User: The target is a putative PX domain-containing protein from Hamiltosporidium, possibly just one domain of it. The site is a largely helical surface, bordered by loops and a strand, and the binder is a nanobody.

Target: MTNSDIFEISIQKHIYLPEKNCTVYEIVCITNSDHFEKCHSRVLRRYSEFRALHYKMKKDIPALPQFPSKCLNRLNYNVVQERHYMLNAYIKYLGELFFEKKNFNEKWAKCFVEFITNSEYKIK

Starting nanobody: EVKLVESGGGLVQPGGSLRLSCAASGSIFNMLTMGWYRQTPGKQRDLVADINPNGITKYGDSVKGRFTISRDNTKNTVYLQMNSLKPEDTAVYYCYGRLTRREQYWGQGTQVTVSS

The predicted pose of the binder on its target:
């Protein structure tokens, strides 16, 4: 990542979805990088999708940070708040790694871009 | 959030050794680049060493070969082993953590004095 490049990513809020009985986390990304089609993106992801992303990317990057464990009380306020904090740090770390490794055509890198920019992207 | 607490500073003779420790609170330690800066009165903080989440290290030129940084992710702790200490190493040593270029955390500092 060059000094003129802008890449800012964060989880802005979490939202309870009654119809799916789950919490989703809003990822907002602002960037002028050519590796991204849009300068601004917003996607909603639930915890299990972050977990699927982690294990998919771990096949290509074995030294990824520890991922938060599953929790039976996933709707509990303290669990949701801790997940928000941890997932925010995790997605920021992946952003730093994305530009540090500069292997933008690798499968994990493309997967990361789709995950944070494309609401219709599903991890297999 | 992340809080950093240094320990292990003190007075040591030239040629001696000292080991600094930095304990981090919070759940994101394993995602942080951790390290040490030092500062003498009236000067800016200088990088001593850092170590990224994957264990890749970087050292300042004046300490390379004498100091060794390491981390223990199970204890949320980073260590600085300082060997062959010189009077020029006298400074306040600050632990720091970095998640991104803008998200940095700092300890209160621990004094290291190298004097006969």
């Amino acid at each position: 990542m060059t000094n003129s490049d802008i890449f800012e990513i964060s989880i802005q809020k979490h939202i309870y979805l009654p119809e799916k009985n789950c919490t989703v986390y809003e990822i907002v990304c602002i960037t002028n990088s050519d590796h991204f089609e849009k300068c601004h993106s917003r996607v909603l992801r639930r915890y299990s999708e972050f977990r699927a992303l982690h294990y998919k990317m771990k096949k290509d990057i074995p030294a990824l940070p520890q991922f938060p464990s599953k929790c039976l009380n996933r709707l509990n306020y303290n669990v949701v708040q801790e997940r928000h904090y941890m997932l925010n740090a995790y997605i920021k770390y992946l952003g730093e790694l994305f530009f540090e490794k500069k292997n933008f055509n690798e499968k994990w890198a493309k997967c990361f871009v789709e995950f944070i920019t494309n609401s219709e992207y599903k991890i297999k | 959030e992340v809080k950093l607490v240094e320990s292990g500073g003190g007075l040591v003779q030239p040629g001696g050794s000292l080991r600094l420790s930095c304990a981090a609170s919070g759940s994101i330690f394993n995602m942080l680049t951790m390290g040490w800066y030092r500062q003498t009165p009236g000067k800016q903080r200088d990088l001593v060493a850092d170590i990224n989440p994957n264990g890749i290290t970087k050292y300042g030129d004046s300490v390379k070969g004498r100091f060794t940084i390491s981390r223990d992710n199970t204890k949320n702790t980073v260590y600085l082993q300082m060997n062959s200490l010189k009077p020029e190493d006298t400074a306040v040593y600050y632990c720091y953590g970095r998640l991104t270029r803008r998200e940095q955390y700092w300890g209160q500092g621990t004094q290291v004095t190298v004097s006969s």

How do they meet?

Reply: These structures and outcomes all come from computation and have not been checked by experiment. Numbering is sequential along each chain, with no antibody scheme.

In the binder's CDR1, Ser27 hydrogen-bonds to target Glu82 and touches Met86, while Ile28 and Met31 cover a hydrophobic patch of Pro65, Tyr85, Ala89 and Tyr90. Pro53 in CDR2 rests on target Tyr93. In CDR3, Leu99 and Thr100 lie along the helix around target Lys92, and Arg102 and Glu103 form salt bridges with Glu8 and Lys92, respectively.

User: What does M31L do?

Reply: The modelled interaction gets stronger. Leucine keeps methionine's contacts with target Pro65, Ala89 and Tyr90 and adds Tyr93, so its branched tip probably fits this patch better. Binder Asn30 also gains a hydrogen bond to the backbone of target Gln66, and Pro53 reaches Pro65. This variant becomes the working design.

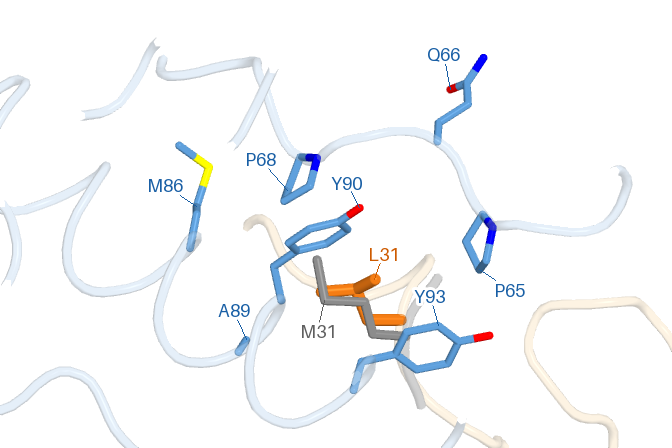
M31L near target Pro65, Ala89, Tyr90 and Tyr93, with the old side chain gray, the new one orange and target residues blue. In every panel, a dashed line is a polar contact in that particular model; the text follows the consensus of the predictions, so the two can differ.

User: What about N54F, L99E and R101H together?

Reply: The modelled interaction becomes much weaker, with no reliable placement of the nanobody. In the working design, Asn54 touches target Ala63, Leu99 sits against Ala89 and Lys92, and Arg101 grazes Glu96. Putting a charge in Leu99's greasy spot may be costly, but the three effects cannot be separated.

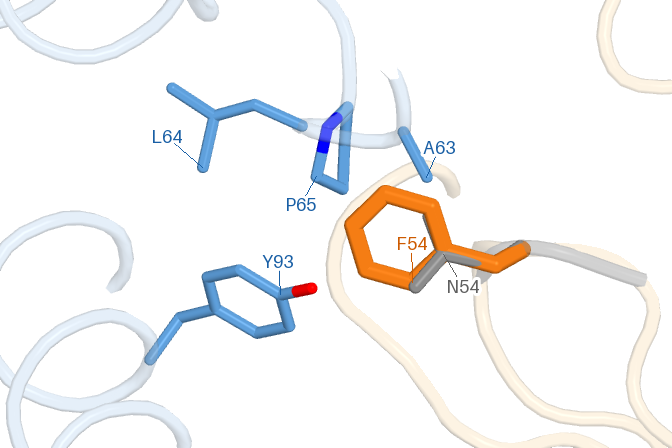
N54F, overlaid on the earlier pose, near target Ala63, Pro65 and Tyr93.

User: And P53K, N54S and L99I?

Reply: These greatly weaken the modelled interaction, leaving the pose uncertain. Lysine replaces the compact proline ring that lies on target Pro65 and Tyr93, serine shortens the residue beside Ala63, and isoleucine reshapes the contact with Ala89 and Lys92. Any of them could contribute.

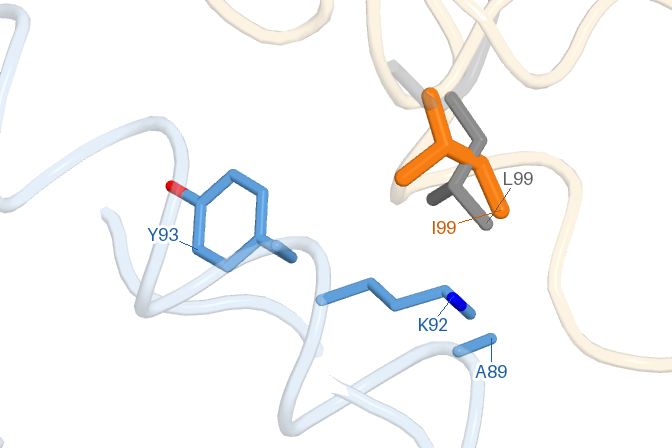
L99I near target Ala89, Lys92 and Tyr93.

User: How does N52D fare?

Reply: The modelled interaction is essentially unchanged. Neither asparagine nor aspartate at this CDR2 position keeps contact with the target, which may be why the added charge matters little. The working design keeps Asn52.

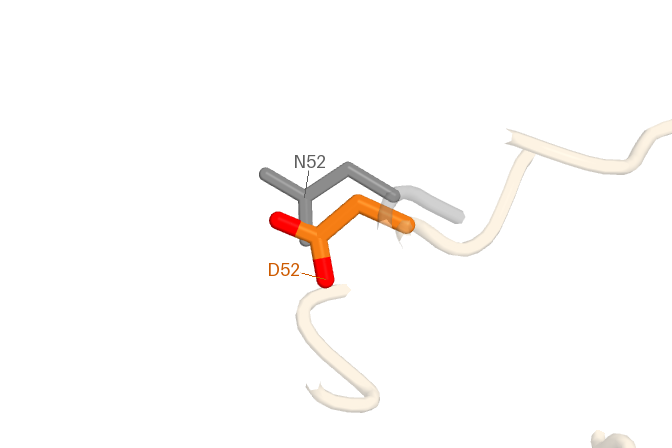
N52D, with no target residue close enough to draw.

User: What happens with L31I?

Reply: The modelled interaction weakens sharply, and no dependable pose emerges. Isoleucine is about as hydrophobic as leucine but branches next to the backbone. That suggests shape matters in the space among target Pro65, Ala89, Tyr90 and Tyr93. Leu31 stays.

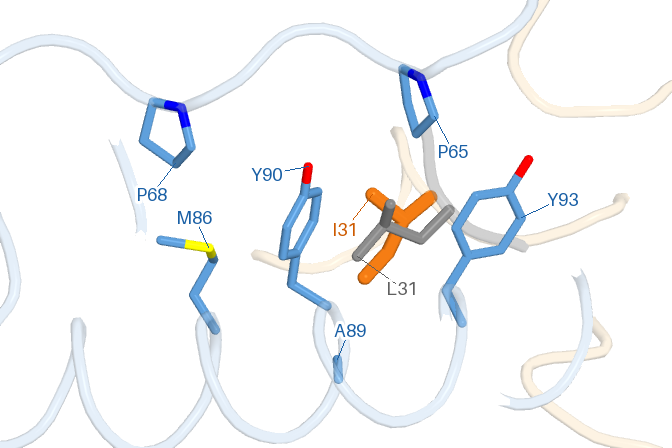
L31I among target Pro65, Ala89, Tyr90 and Tyr93.

User: Take P53D, L99A and R102I.

Reply: The result is a far weaker modelled interaction without a settled pose. Aspartate puts a charge where proline meets target Pro65 and Tyr93, alanine offers Ala89 and Lys92 less surface, and isoleucine cannot replace arginine's salt bridge to Glu8. Their individual costs are unknown.

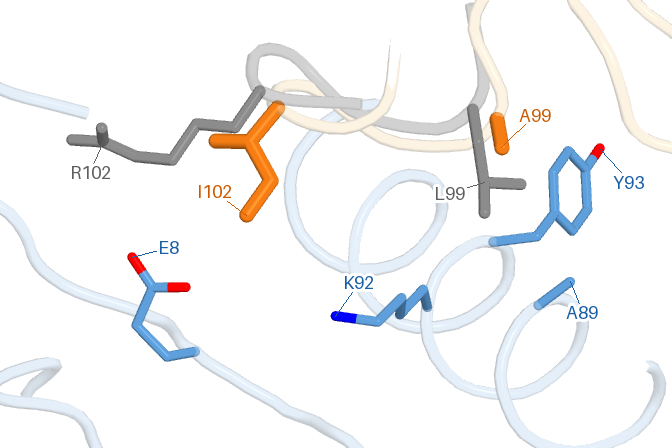
L99A and R102I, overlaid on the earlier pose, near target Glu8, Ala89 and Lys92.

User: What comes of N54V, R101F and E103W?

Reply: Again the modelled interaction is much weaker and the placement unreliable. Hydrophobic residues replace polar ones beside target Ala63, Glu96 and Lys92. Losing Glu103's salt bridge to Lys92 is a plausible cause, though this variant does not isolate it.

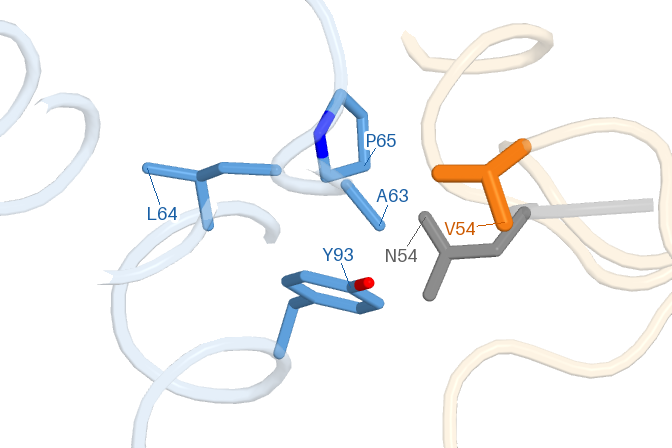
N54V near target Ala63, Leu64, Pro65 and Tyr93.

User: And T100Y?

Reply: This single change makes the modelled interaction far weaker, and the nanobody cannot be placed with confidence. Threonine fits against target Glu96, where a large aromatic ring may have too little room.

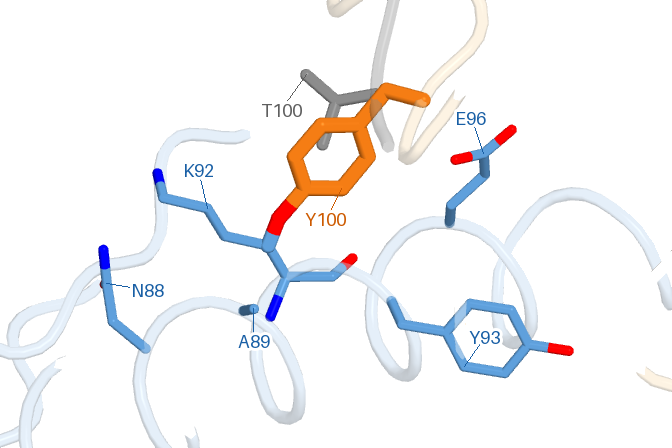
T100Y near target Lys92, Tyr93 and Glu96.

User: What does E103D do?

Reply: The modelled interaction holds about steady. The shorter aspartate gives up glutamate's packing against target Lys92 but retains the salt bridge, so charge seems to matter more than length. The working design keeps Glu103.

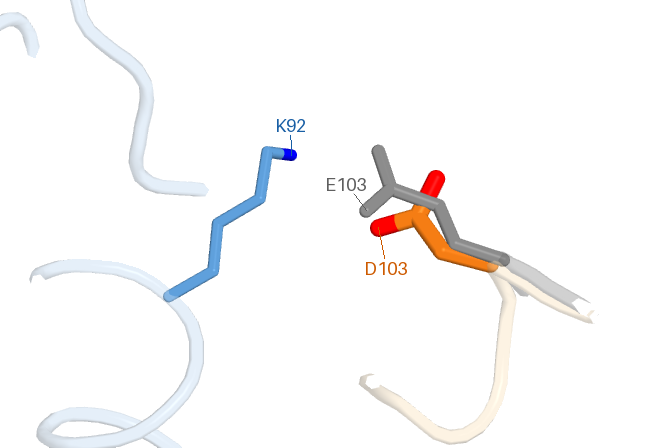
E103D beside target Lys92.

User: How about N52D, N54G and Q104T?

Reply: Together they strengthen the modelled interaction, and all three join the working design. The contacts do not explain the gain: binder positions 52 and 104 make no lasting target contact before or after, and Gly54 only brushes Ala63, which asparagine lay against. Glycine might relax the CDR2 turn, but no change can be credited individually, and N52D alone makes little difference.

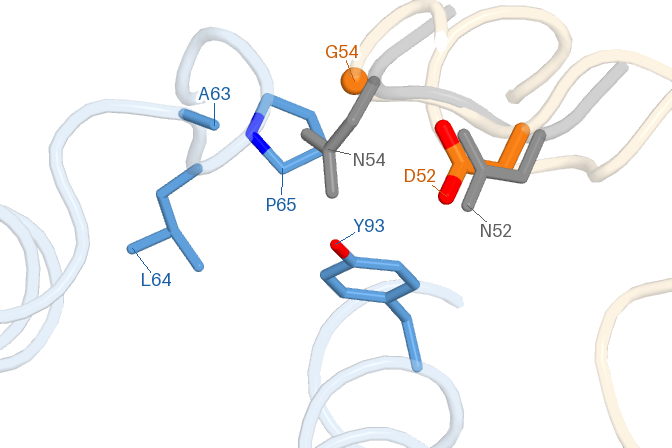
N54G and N52D, with target Ala63, Pro65 and Tyr93.

User: What about N30S, L31M and E103Q?

Reply: The modelled interaction gets much weaker. Serine loses Asn30's hydrogen bond to the backbone of target Gln66 and only skims Pro65. Methionine gives up Tyr93, and neutral glutamine hardly reaches Lys92, with no salt bridge. All three thin the interface, so the cause may be shared.

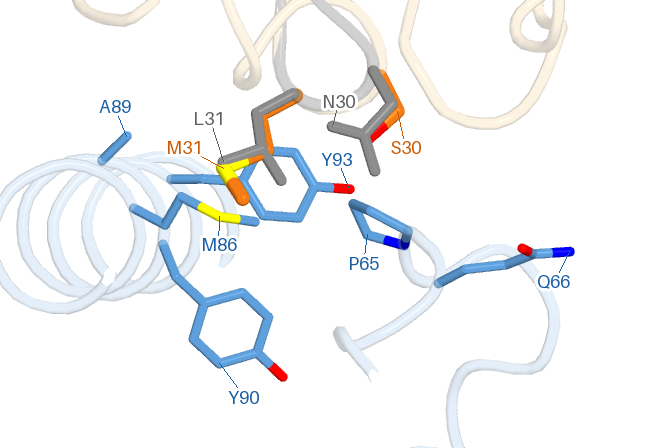
L31M and N30S near target Pro65, Gln66, Tyr90 and Tyr93.

User: And L31M by itself?

Reply: That alone is enough for a much weaker modelled interaction. Methionine still meets target Pro65, Ala89 and Tyr90 but misses Tyr93, supporting the idea that leucine fits better. It also means the previous variant tells us little about what N30S or E103Q costs.

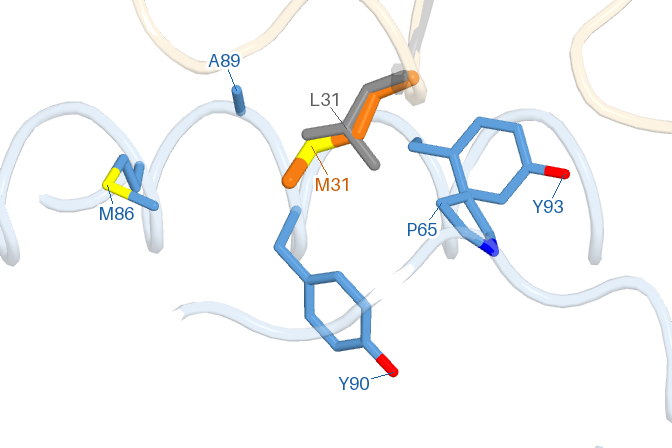
L31M among target Pro65, Ala89, Tyr90 and Tyr93.

User: What do L31A, L99W and T100R do?

Reply: They leave the modelled interaction far weaker, with no trustworthy pose. Alanine removes most of the side chain that fills the target's hydrophobic patch, while tryptophan and arginine add bulk along Ala89, Lys92 and Glu96. A cavity, crowding or both could be responsible.

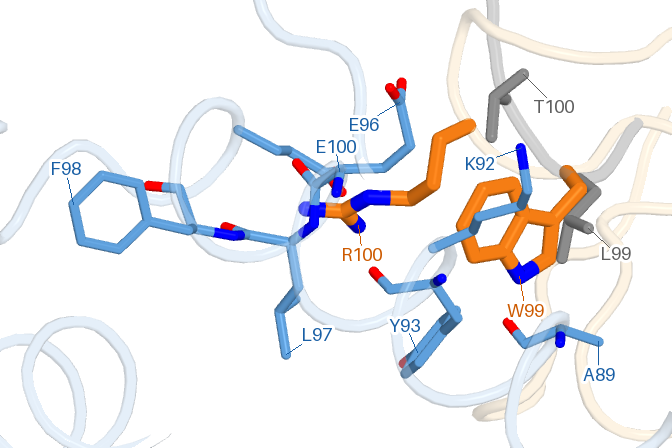
L99W and T100R, overlaid on the earlier pose, near target Ala89, Lys92 and Glu96.

User: And S27K, I28M and E103W?

Reply: The modelled interaction is greatly weakened, and the pose is unresolved. The changes replace the serine bonded to target Glu82, the isoleucine on Tyr85 and Ala89, and the glutamate paired with Lys92. Lysine could in principle pair with Glu82, but this combination shows no benefit from it.

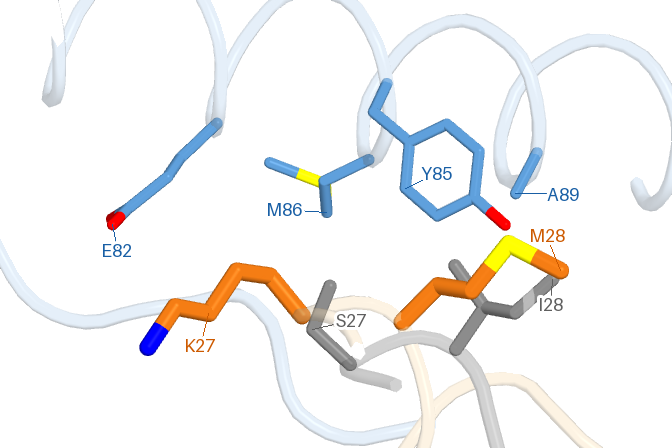
S27K and I28M near target Glu82, Tyr85, Met86 and Ala89.

User: How do N30I, L31V and R102H fare?

Reply: The modelled interaction gets weaker, though a pose survives. Isoleucine loses the hydrogen bond to target Gln66, the smaller valine keeps Ala89, Tyr90 and Tyr93 but misses Pro65, and histidine drops the Glu8 salt bridge. Binder Ser27 also slips off Met86. The contacts do not reveal why this variant suffers less than L31I alone.

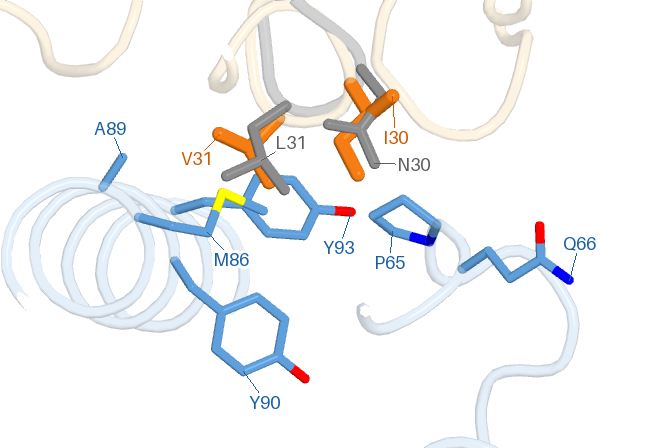
L31V and N30I near target Pro65, Gln66, Ala89 and Tyr93.

User: What happens with S27G?

Reply: The modelled interaction stays about the same. Glycine loses serine's hydrogen bond to target Glu82 and most of its contact with Met86. However, the backbone of binder Gly26 now hydrogen-bonds to Tyr85, and Ile28 picks up Met86, which may compensate. The working design keeps Ser27.

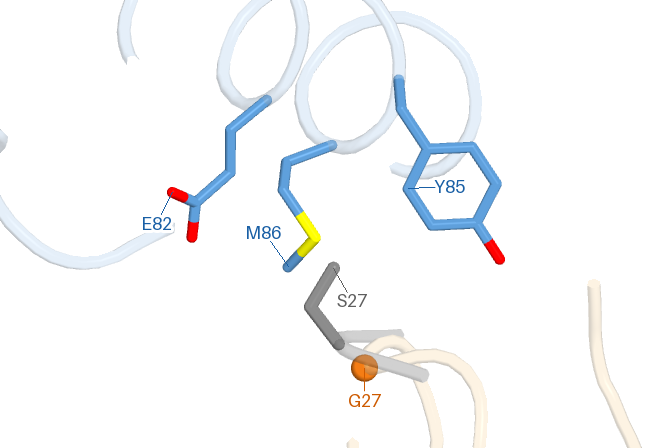
S27G near target Glu82, Tyr85 and Met86.

User: Which design comes out best overall?

Reply: The one carrying M31L, N52D, N54G and Q104T. Its modelled interaction is much stronger than the starting nanobody's, though confidence in the predicted interface is only moderate.

Final nanobody: EVKLVESGGGLVQPGGSLRLSCAASGSIFNLLTMGWYRQTPGKQRDLVADIDPGGITKYGDSVKGRFTISRDNTKNTVYLQMNSLKPEDTAVYYCYGRLTRRETYWGQGTQVTVSS

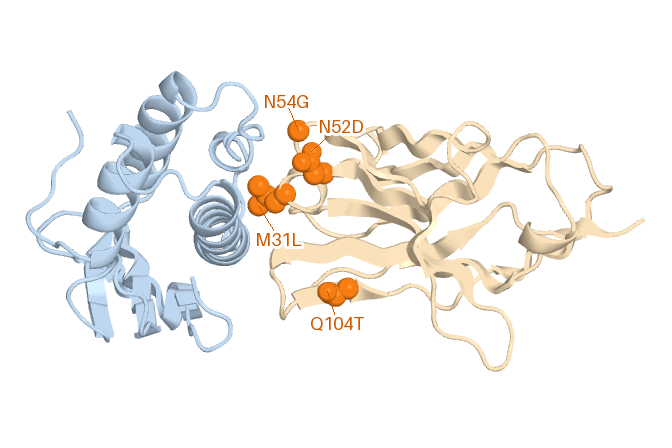
The final complex, with the target pale blue, the binder pale orange and side chains that differ from the start as orange spheres.

User: So what does this target want from a binder?

Reply: The predictions most clearly favor leucine at binder position 31, spanning target Pro65, Ala89, Tyr90 and Tyr93. Methionine and isoleucine both do worse there. Around it, the best design places hydrophobic Ile28 on Tyr85 and Ala89, Pro53 on Pro65 and Tyr93, and Leu99 on Ala89 and Lys92, although none of these is varied alone. At position 100, the predictions favor small threonine over tyrosine.

At the polar rim, either acidic residue at binder position 103 can pair with target Lys92. Keeping Arg102 for Glu8 and Asn30 for the Gln66 backbone looks prudent, on less direct evidence. Position 27 accepts serine or glycine, and Asp52, Gly54 and Thr104 are favored as a set.

The predictions argue against reshaping Leu31 or putting a bulky ring at position 100, and against combinations that bring charge into the hydrophobic contacts or remove the salt bridges.